The target was a DUF488 domain-containing protein from the TACK group of archaea, possibly a single domain of it: MAQLFFEGEPDFFTIGYSGRSISNLISTLKNYGVTLVVDVRRFPTSKVEDFKRENLRLHLEENGIKYLWLGDKLGGFRSGGYRKYVESEEFNEGISRLVELSKSEVVCILCLERKPKHCHRRFIAEALENMGFKVYHIV

The starting binder was a nanobody of 117 residues: EVQLVESGGGLVQPGGSLRLSCAASGGISSSAWMGWFRQAPGKEREFVAAIHWSAGDTAYADSVKGRFTISADNSKNTAYLQMNSLKPEDTAVYYCAKNDFDEPVDWGQGTLVTVSS

Predicted starting complex, target first:
């Protein structure tokens, strides 16, 4: 009897757009086979027009990548701090939505900061990892 | 911990302008957001505007877009809210807020803005 456990593809990706052009973001997402970007910015805006919510959505969709904003459930700027927010029902609803989507999509979680340690997405990743999912941070 | 002090509130006629200031007494992390919330009598506190401290990205509630402008002077640890074309429904106590993603929000004491003819 052989039990074949291979280290498979990540279940989720994360990415920060800081310092990237829109074309670099899209080519990077394609290289990882991402099919859905889940935008977890509480405020899905930017000084760079291409990263404003509606423009980002259009760019992604023109390139065959779906877009969903979940900043209402998973965004930062929470009254008690994000470390406490991960215990909330709203956070858990957001995580459940990510897990549901990952069954049919290659999901990449998007926010501003290039490095996850400077962004609330590290807590999202930790929650998913605690549930047994693999998360790869694209830096 | 950062202390936030708001100033610039007052009584103004509809169509008028005010500029709110929020001075921070300590360092503000490059990853922090500073912003403004407001609370009208009998209502819950609601988001007005925010600015990312290092990146300068701004966000606005739909009700204030085009009328309010948030800005920051990092050298003075101060955020500003320029409020133009004020309406009676803008009447509220305005609270400055600072959030670094893993810490509780720091709140100011509030400054009253009254828009009345």
């Amino acid at each position: 009897m052989a039990q074949l456990f291979f280290e498979g593809e990540p279940d989720f990706f994360t990415i920060g757009y800081s310092g990237r052009s829109i074309s670099n973001l899209i080519s990077t997402l394609k290289n990882y086979g991402v099919t859905l970007v889940v935008d977890v910015r509480r405020f899905p805006t930017s000084k760079v027009e291409d990263f404003k919510r509606e423009n980002l959505r259009l760019h992604l969709e023109e390139n065959g990548i779906k877009y969903l904003w979940l900043g209402d459930k998973l965004g930062g700027f929470r009254s008690g701090g994000y470390r406490k927010y991960v215990e909330s029902e709203e956070f858990n609803e957001g995580i459940s939505r990510l897990v549901e989507l990952s069954k049919s999509e290659v999901v990449c979680i998007l926010c501003l900061e290039r490095k996850p340690k400077h962004c609330h997405r590290r807590f999202i990743a930790e929650a998913l990892e605690n549930m047994g999912f693999k998360v790869y941070h694209i830096v | 911990e950062v202390q936030l002090v708001e100033s610039g509130g007052g009584l103004v006629q509809p169509g008028g302008s005010l500029r709110l200031s929020c001075a921070a007494s300590g360092g503000i992390s490059s990853s922090a957001w500073m912003g403004w919330f407001r609370q009208a009598p009998g209502k819950e506190r609601e988001f007005v505007a925010a600015i990312h401290w290092s990146a300068g990205d701004t966000a606005y509630a739909d009700s204030v877009k085009g009328r309010f402008t948030i800005s920051a002077d990092n050298s003075k640890n101060t955020a500003y809210l320029q409020m133009n074309s004020l309406k009676p429904e803008d009447t509220a106590v305005y609270y400055c807020a600072k959030n670094d993603f893993d810490e509780p929000v720091d709140w100011g004491q509030g400054t009253l803005v009254t828009v009345s003819s």

The site was mostly loops, bordered by helices. The nanobody's Trp33, Phe37, Phe47 and Ala50 gathered around the target's Phe43 and Phe77. Its CDR2 reached the target's Ser46, Lys47, Leu112 and Glu113, while CDR3 met Phe77 and the stretch from His118 to Arg122. Residues are numbered sequentially along each chain, without an antibody numbering scheme. All structures and binding outcomes here came from computation, and none was measured.

The first round combined W33Y in CDR1 with P104Y in CDR3. Trp33 lay against the target's Phe43 and Phe77, and Pro104 only grazed Gly81. The pair was predicted to be neutral, so the starting design remained the current lead. Tyr33 kept only the Phe77 contact, and Tyr104 found no stable partner. New hydrogen bonds from the binder's Phe101 and Asp102 may have offset the losses.

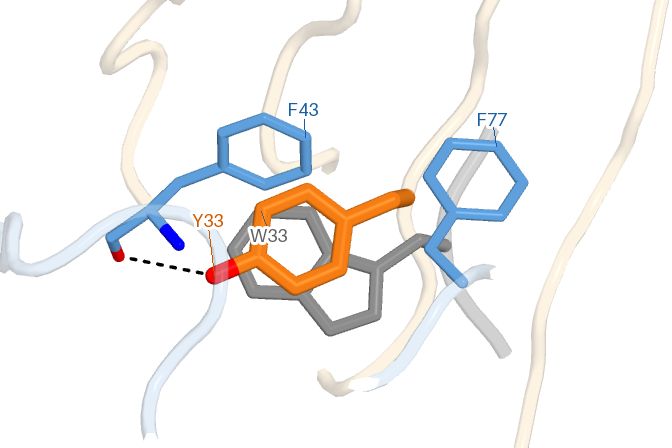
W33Y beside the target's Phe43 and Phe77, with the old side chain gray, the new one orange and target residues blue. Here and below, any dashes link polar atoms that lie close in one sampled model; a bond that most other predictions lack is treated as absent in the text.

Round two tried D57Y in CDR2, where Asp57 rested on the target's Ser46 and hydrogen-bonded to the backbone of Lys47. The replacement was predicted to be deleterious and was dropped. The binder could no longer be placed reliably, so there were no contacts to inspect, but a large ring may fit poorly where a short polar group met the backbone.

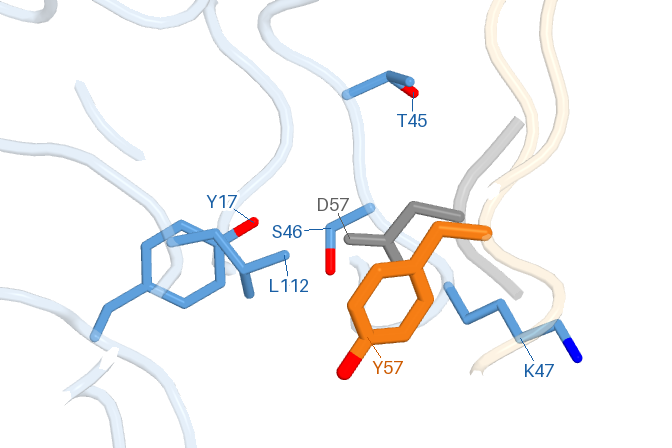
D57Y with the target's Tyr17, Ser46 and Lys47.

Round three paired S31H in CDR1 with V105W in CDR3. Ser31 just brushed the target's Glu113 and His118, and Val105 sat at the fringe of Arg78, Ser79 and Gly81. Together they were predicted to be beneficial, and both entered the current lead. His31 settled against the target's His118, while Trp105 packed on Phe77 and hydrogen-bonded to the Arg78 backbone. Larger side chains apparently bridged gaps, though the credit could not be divided.

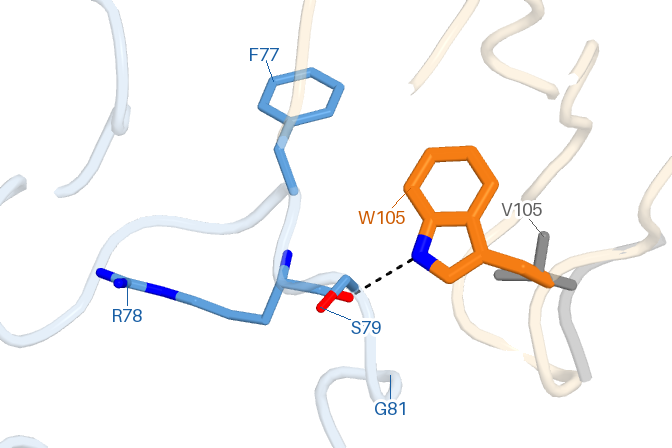
V105W with the target's Phe77, Arg78, Ser79 and Gly81, the earlier binder overlaid on the new pose.

Next came D57W with the reversion W105V. Asp57 now hydrogen-bonded to the target's Tyr17 and Ser46 and touched Leu112, while Trp105 held Phe77 and Arg78. The prediction was strongly deleterious, and neither was kept. No dependable pose emerged. Crowding at position 57, loss of the ring at 105, or both could have been responsible.

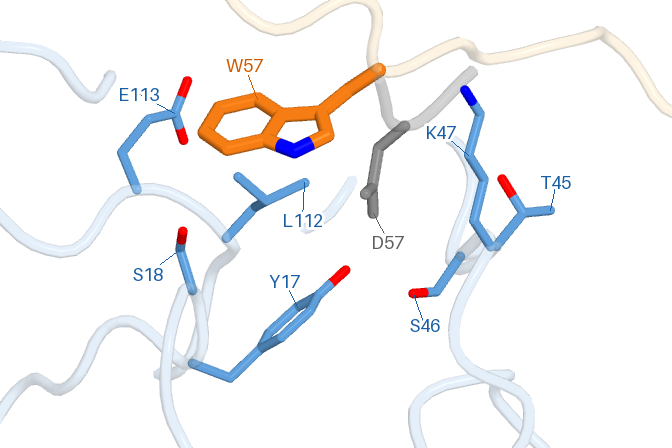
D57W with the target's Tyr17, Ser46, Lys47 and Leu112.

Round five made two CDR2 replacements, H52K and D57V. His52 lay against the target's Leu112 and Glu113, hydrogen-bonding to the latter, and Asp57 was bonded to Tyr17 and Ser46. This combination was predicted to be deleterious and was set aside. Lys52 formed a salt bridge with Glu113 but left Leu112, and Val57 touched only Leu112. A valine side chain cannot hydrogen-bond, and the new charge pair probably failed to make up for the lost contacts.

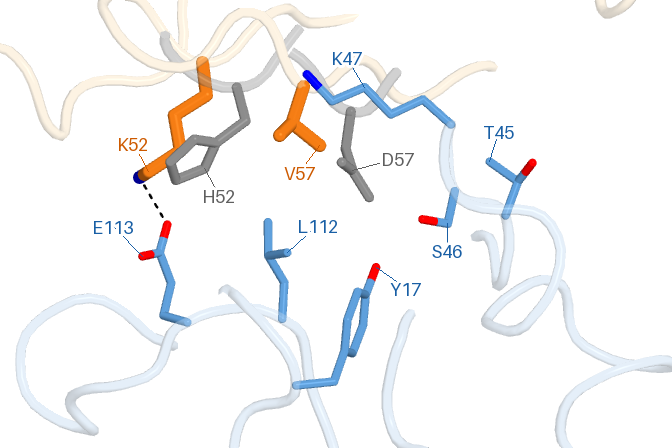
D57V and H52K with the target's Tyr17, Ser46, Leu112 and Glu113.

Round six brought W33K, D57Q and D100S. Trp33 was packing on the target's Phe77 and Leu112, Asp57 still held Tyr17 and Ser46, and Asp100 in CDR3 skimmed Lys117 and His118. The trio was predicted to be strongly deleterious, leaving the current lead unchanged. The model gave no trustworthy pose. Putting a charge among hydrophobic residues was a plausible cause, but the other two replacements could have contributed.

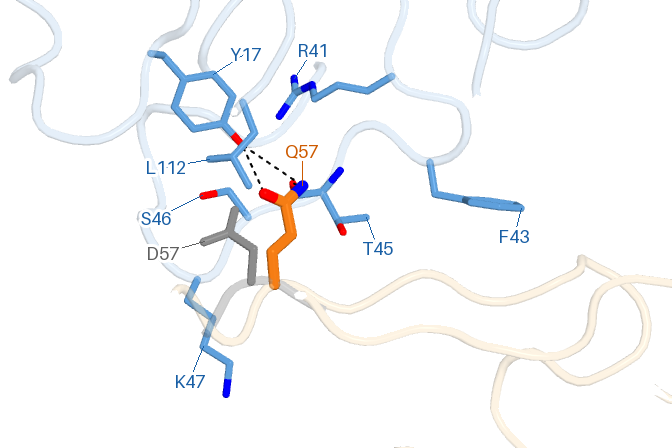
D57Q with the target's Tyr17, Thr45, Ser46 and Lys47.

Round seven tested N99D in CDR3, where Asn99 had no lasting contact in the current lead. It was predicted to be beneficial and was carried forward. Asp99 packed on the target's Phe77 and hydrogen-bonded to its backbone, and the binder's Trp33 and Ala50 now both touched Phe43. Aspartate is nearly the same size as asparagine but is a stronger hydrogen-bond acceptor, which may have secured this target loop.

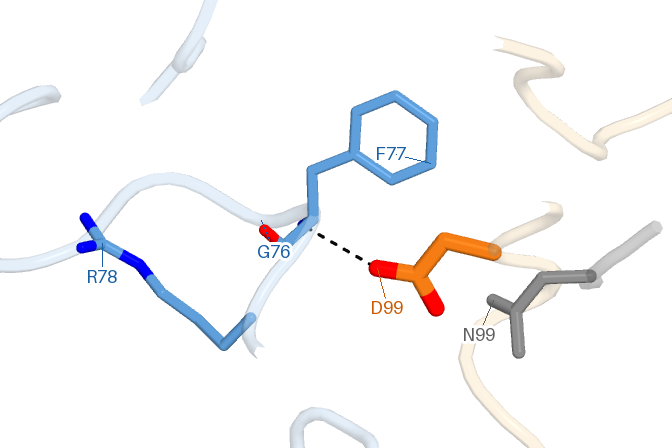
N99D with the target's Gly76, Phe77 and Arg78.

Round eight combined M34I, G56Y and D99L, one in each CDR. Met34 hardly reached the target's Phe77, Gly56 hardly reached Lys47, and Asp99 held the Phe77 backbone. The set was rejected, its predicted effect being strongly deleterious. Ile34 and Tyr56 gained no firm contact, and Leu99 touched Phe77 without the hydrogen bond. The binder's Trp33, Phe37 and Ala50 each lost a contact with one of the two target phenylalanines. Losing the polar anchor may have loosened the cluster, although no replacement was tested alone.

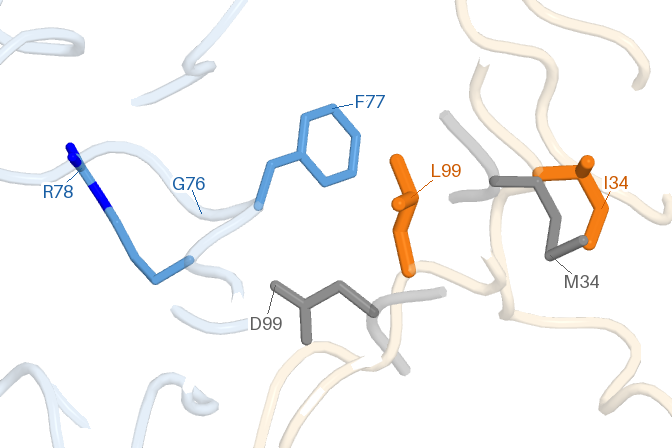
D99L and M34I with the target's Gly76, Phe77 and Arg78.

In round nine, CDR3 received F101L and D102Q. Phe101 touched the target's Gly76, Cys119 and His120, with a backbone hydrogen bond to Arg122, and Asp102 formed a salt bridge with that arginine. The two were predicted to be deleterious and were not retained. Leu101 kept Cys119 and His120, while Gln102 merely brushed Arg83. The likely trouble was that both links to Arg122 vanished with little in return.

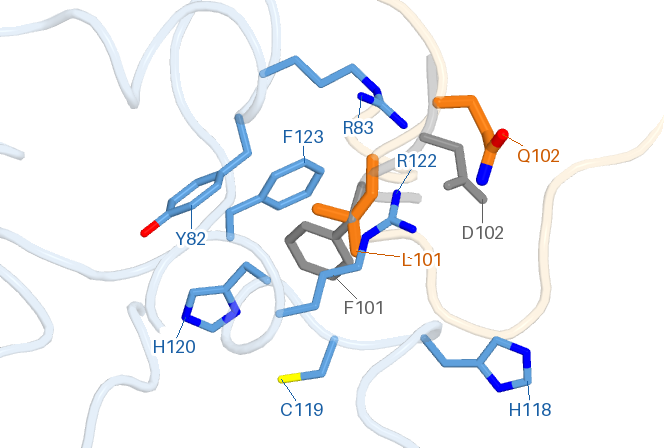
F101L and D102Q with the target's Arg83, Cys119, His120 and Arg122.

Round ten tried H31N, where His31 leaned on the target's Glu113 and His118. A deleterious effect was predicted, and histidine stayed. Asn31 still touched His118 and added a hydrogen bond to its backbone, but it left Glu113, and the binder's Phe101 and Trp105 each lost a backbone hydrogen bond. The ring's broader surface may have mattered more than an extra polar contact.

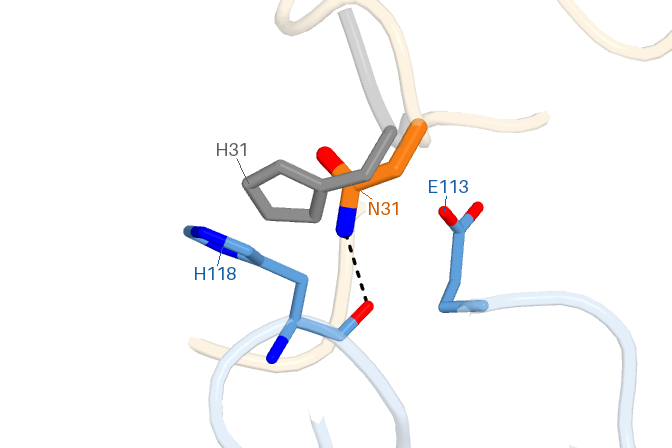
H31N with the target's Glu113 and His118.

Round eleven made W33Y on its own, with Trp33 spanning the target's Phe43 and Phe77. This time it was predicted to be deleterious, and it was discarded. Tyr33 again reached only Phe77, suggesting that one ring could not cover both partners. The neutral first round had involved a second replacement and a different background.

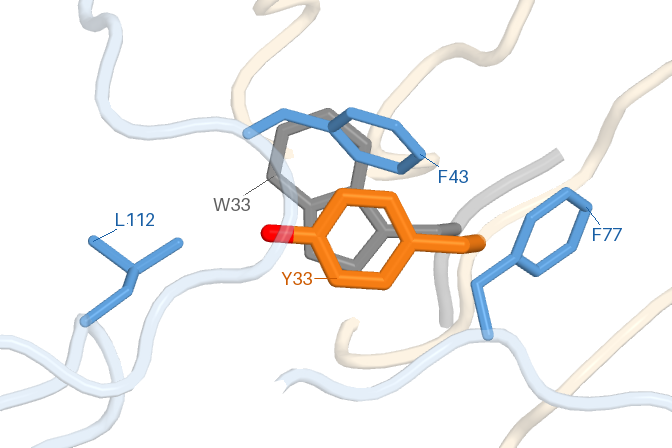
W33Y with the target's Phe43, Phe77 and Leu112.

Round twelve applied W33S to the same tryptophan, again starting from contacts with the target's Phe43 and Phe77. The predicted effect was deleterious, so Trp33 remained. Ser33 touched Phe77 alone, and the binder's Ala50 also slipped off Phe43. Like tyrosine, serine probably left too little hydrophobic surface against that ring.

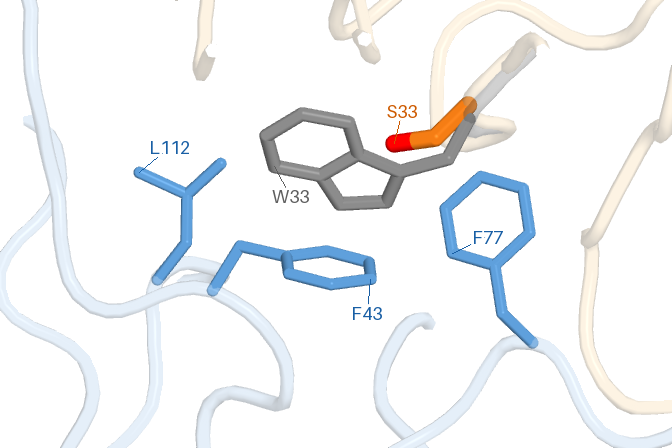
W33S with the target's Phe43, Phe77 and Leu112.

Round thirteen joined D57N and T58A in CDR2 with E103G in CDR3. Asp57 sat on the target's Ser46 and bonded to the Lys47 backbone, while Thr58 and Glu103 only grazed Thr45 and Gly81, respectively. Predicted to be beneficial, all three passed into the current lead. Asn57 kept the old contacts and added packing on Thr45 and a hydrogen bond to Tyr17, perhaps because an amide can both donate and accept. Ala58 and Gly103 made little contact, but the binder's Phe101 shifted to reach Phe123 and the Tyr82 backbone. Glycine's flexibility may have allowed that move, though the three effects were not separated.

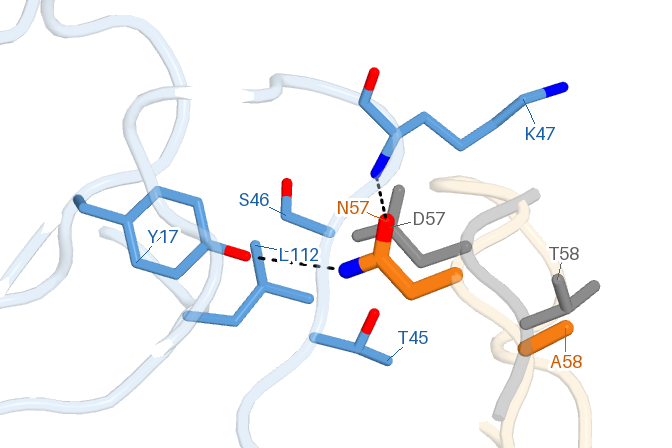
D57N and T58A with the target's Tyr17, Thr45, Ser46 and Lys47.

Round fourteen paired G103A with W105D. Gly103 lay lightly against the target's Gly80 and Gly81. Trp105 covered Phe77, Arg78 and Ser79 and hydrogen-bonded to the backbone of the last two. The result was predicted to be strongly deleterious, and both were dropped. Neither new residue kept a stable contact, and the binder's Asn57 lost Tyr17 and Thr45. Trading a broad ring for a small charged group seemed the likelier cause, but alanine could also have constrained the loop.

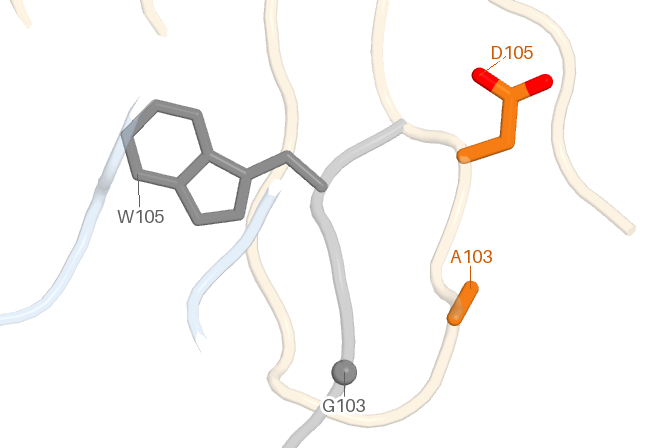
W105D and G103A, with the earlier binder overlaid on the new pose and no target residues drawn.

Round fifteen tested N57R with D102N. Asn57 engaged the target's Tyr17 and Thr45 through Lys47, and Asp102 was paired with Arg122. These replacements were predicted to be strongly deleterious and went no further. The binder's position became uncertain. A long, positive side chain near the target's Lys47 may have been unfavorable, and Asn102 lacked the charge for a salt bridge.

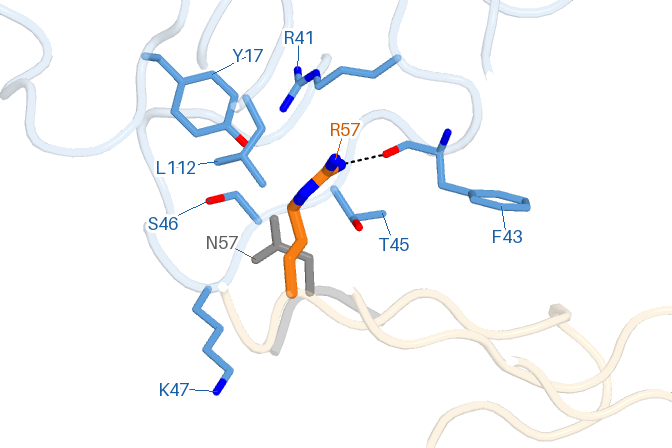
N57R with the target's Tyr17, Thr45, Ser46 and Lys47.

Round sixteen combined F101L with D102V. Phe101 packed on the target's His118 and Phe123 and shared a backbone hydrogen bond with Tyr82, while Asp102 kept its bridge to Arg122. The pair was predicted to be beneficial and became part of the current lead. Leu101 retained that backbone bond and nestled among Tyr82, Cys119, His120 and Phe123. Val102 packed on Arg83 and Phe123, its backbone bonding to those of Tyr82 and Arg83. Unlike in round nine, the lost salt bridge was apparently repaid by close packing and backbone pairing. Both the residue at 102 and the background differed between those rounds, so valine alone could not be credited.

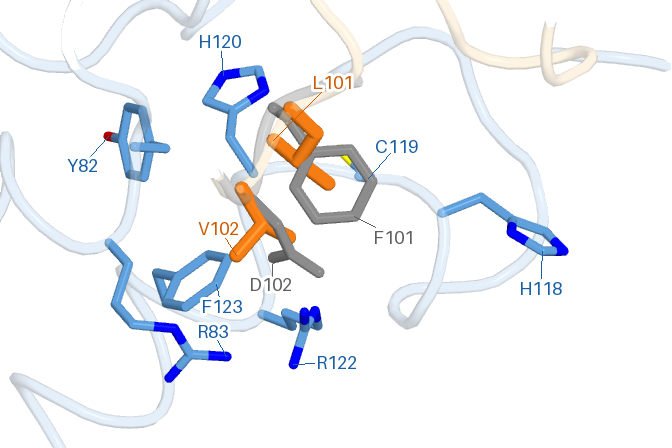
F101L and D102V with the target's Tyr82, Arg83, Cys119, His120 and Phe123.

Round seventeen tried L101I, with Leu101 surrounded by the target's Tyr82, Cys119, His120 and Phe123. The replacement was predicted to be neutral, and leucine stayed. Ile101 lost packing on Tyr82 and Phe123 but kept the other two contacts and the Tyr82 backbone bond, which may have been enough.

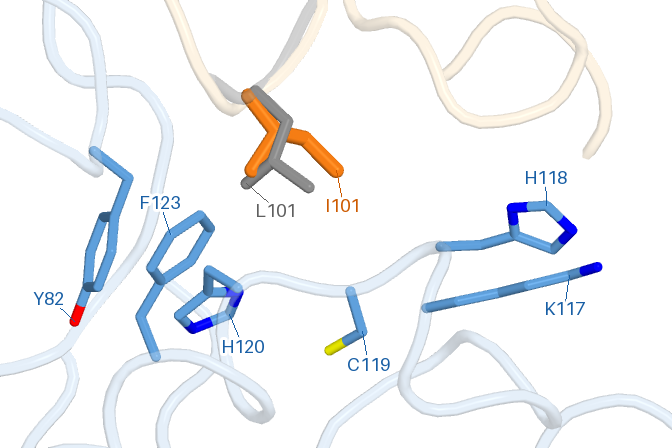
L101I with the target's Tyr82, Cys119, His120 and Phe123.

Round eighteen introduced G35F in CDR1, where Gly35 made only faint contact with the target's Phe77. It was predicted to be strongly deleterious and was rejected. Phe35 did pack on Phe77, but the binder's Phe37 and Phe47 lost that ring, and Trp33 lost Phe43. The glycine had probably left the space into which Phe77 fitted.

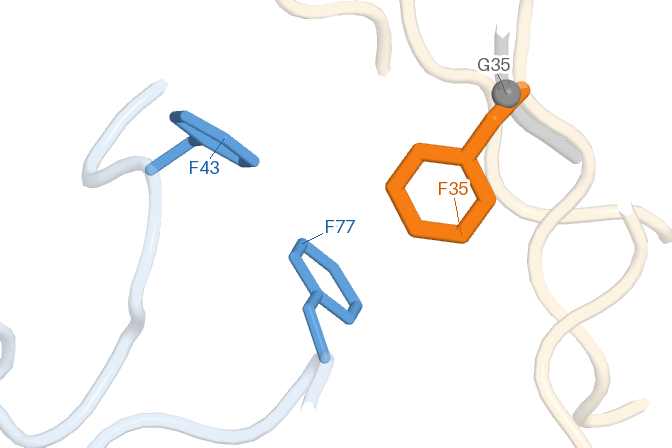
G35F with the target's Phe43 and Phe77.

The best design overall came from round sixteen and carried S31H, D57N, T58A, N99D, F101L, D102V, E103G and V105W. It was predicted to be far better than the starting nanobody, with a confidently modelled interface.

Its sequence was: EVQLVESGGGLVQPGGSLRLSCAASGGISSHAWMGWFRQAPGKEREFVAAIHWSAGNAAYADSVKGRFTISADNSKNTAYLQMNSLKPEDTAVYYCAKDDLVGPWDWGQGTLVTVSS

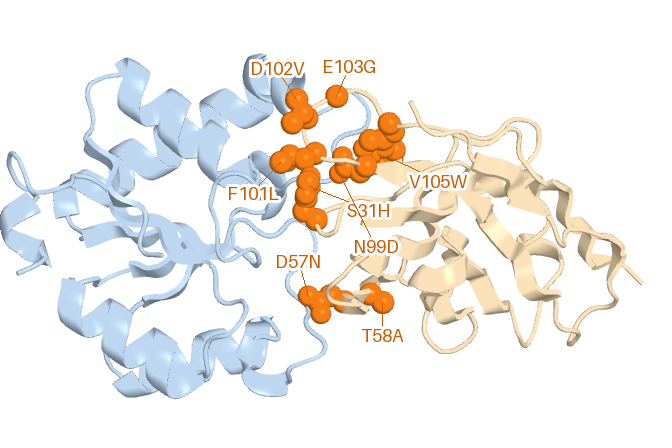
The final complex, with the target pale blue, the binder pale orange and side chains that differ from the start as orange spheres.

For this target, the predictions favored a hydrophobic cradle around its Phe43 and Phe77, built from the binder's Trp33, Phe37, Phe47 and Ala50, with Gly35 leaving room and Trp105 extending along the target's Phe77 to Ser79. Short polar side chains suited the exposed target backbone, with Asp99 bonding at Phe77 and Asn57 at Lys47. The binder's His31 covered the target's His118, and His52 met Leu112 and Glu113. With Gly103 in place, compact hydrophobic residues at binder positions 101 and 102 were favored beside the target's Tyr82, Arg83 and Phe123, even at the cost of a salt bridge. The predictions argued against shrinking Trp33, filling position 35 or putting a bulky ring at 57. Combinations that put a long or nonpolar side chain at 57, or removed Asp99 or Trp105, also fared poorly.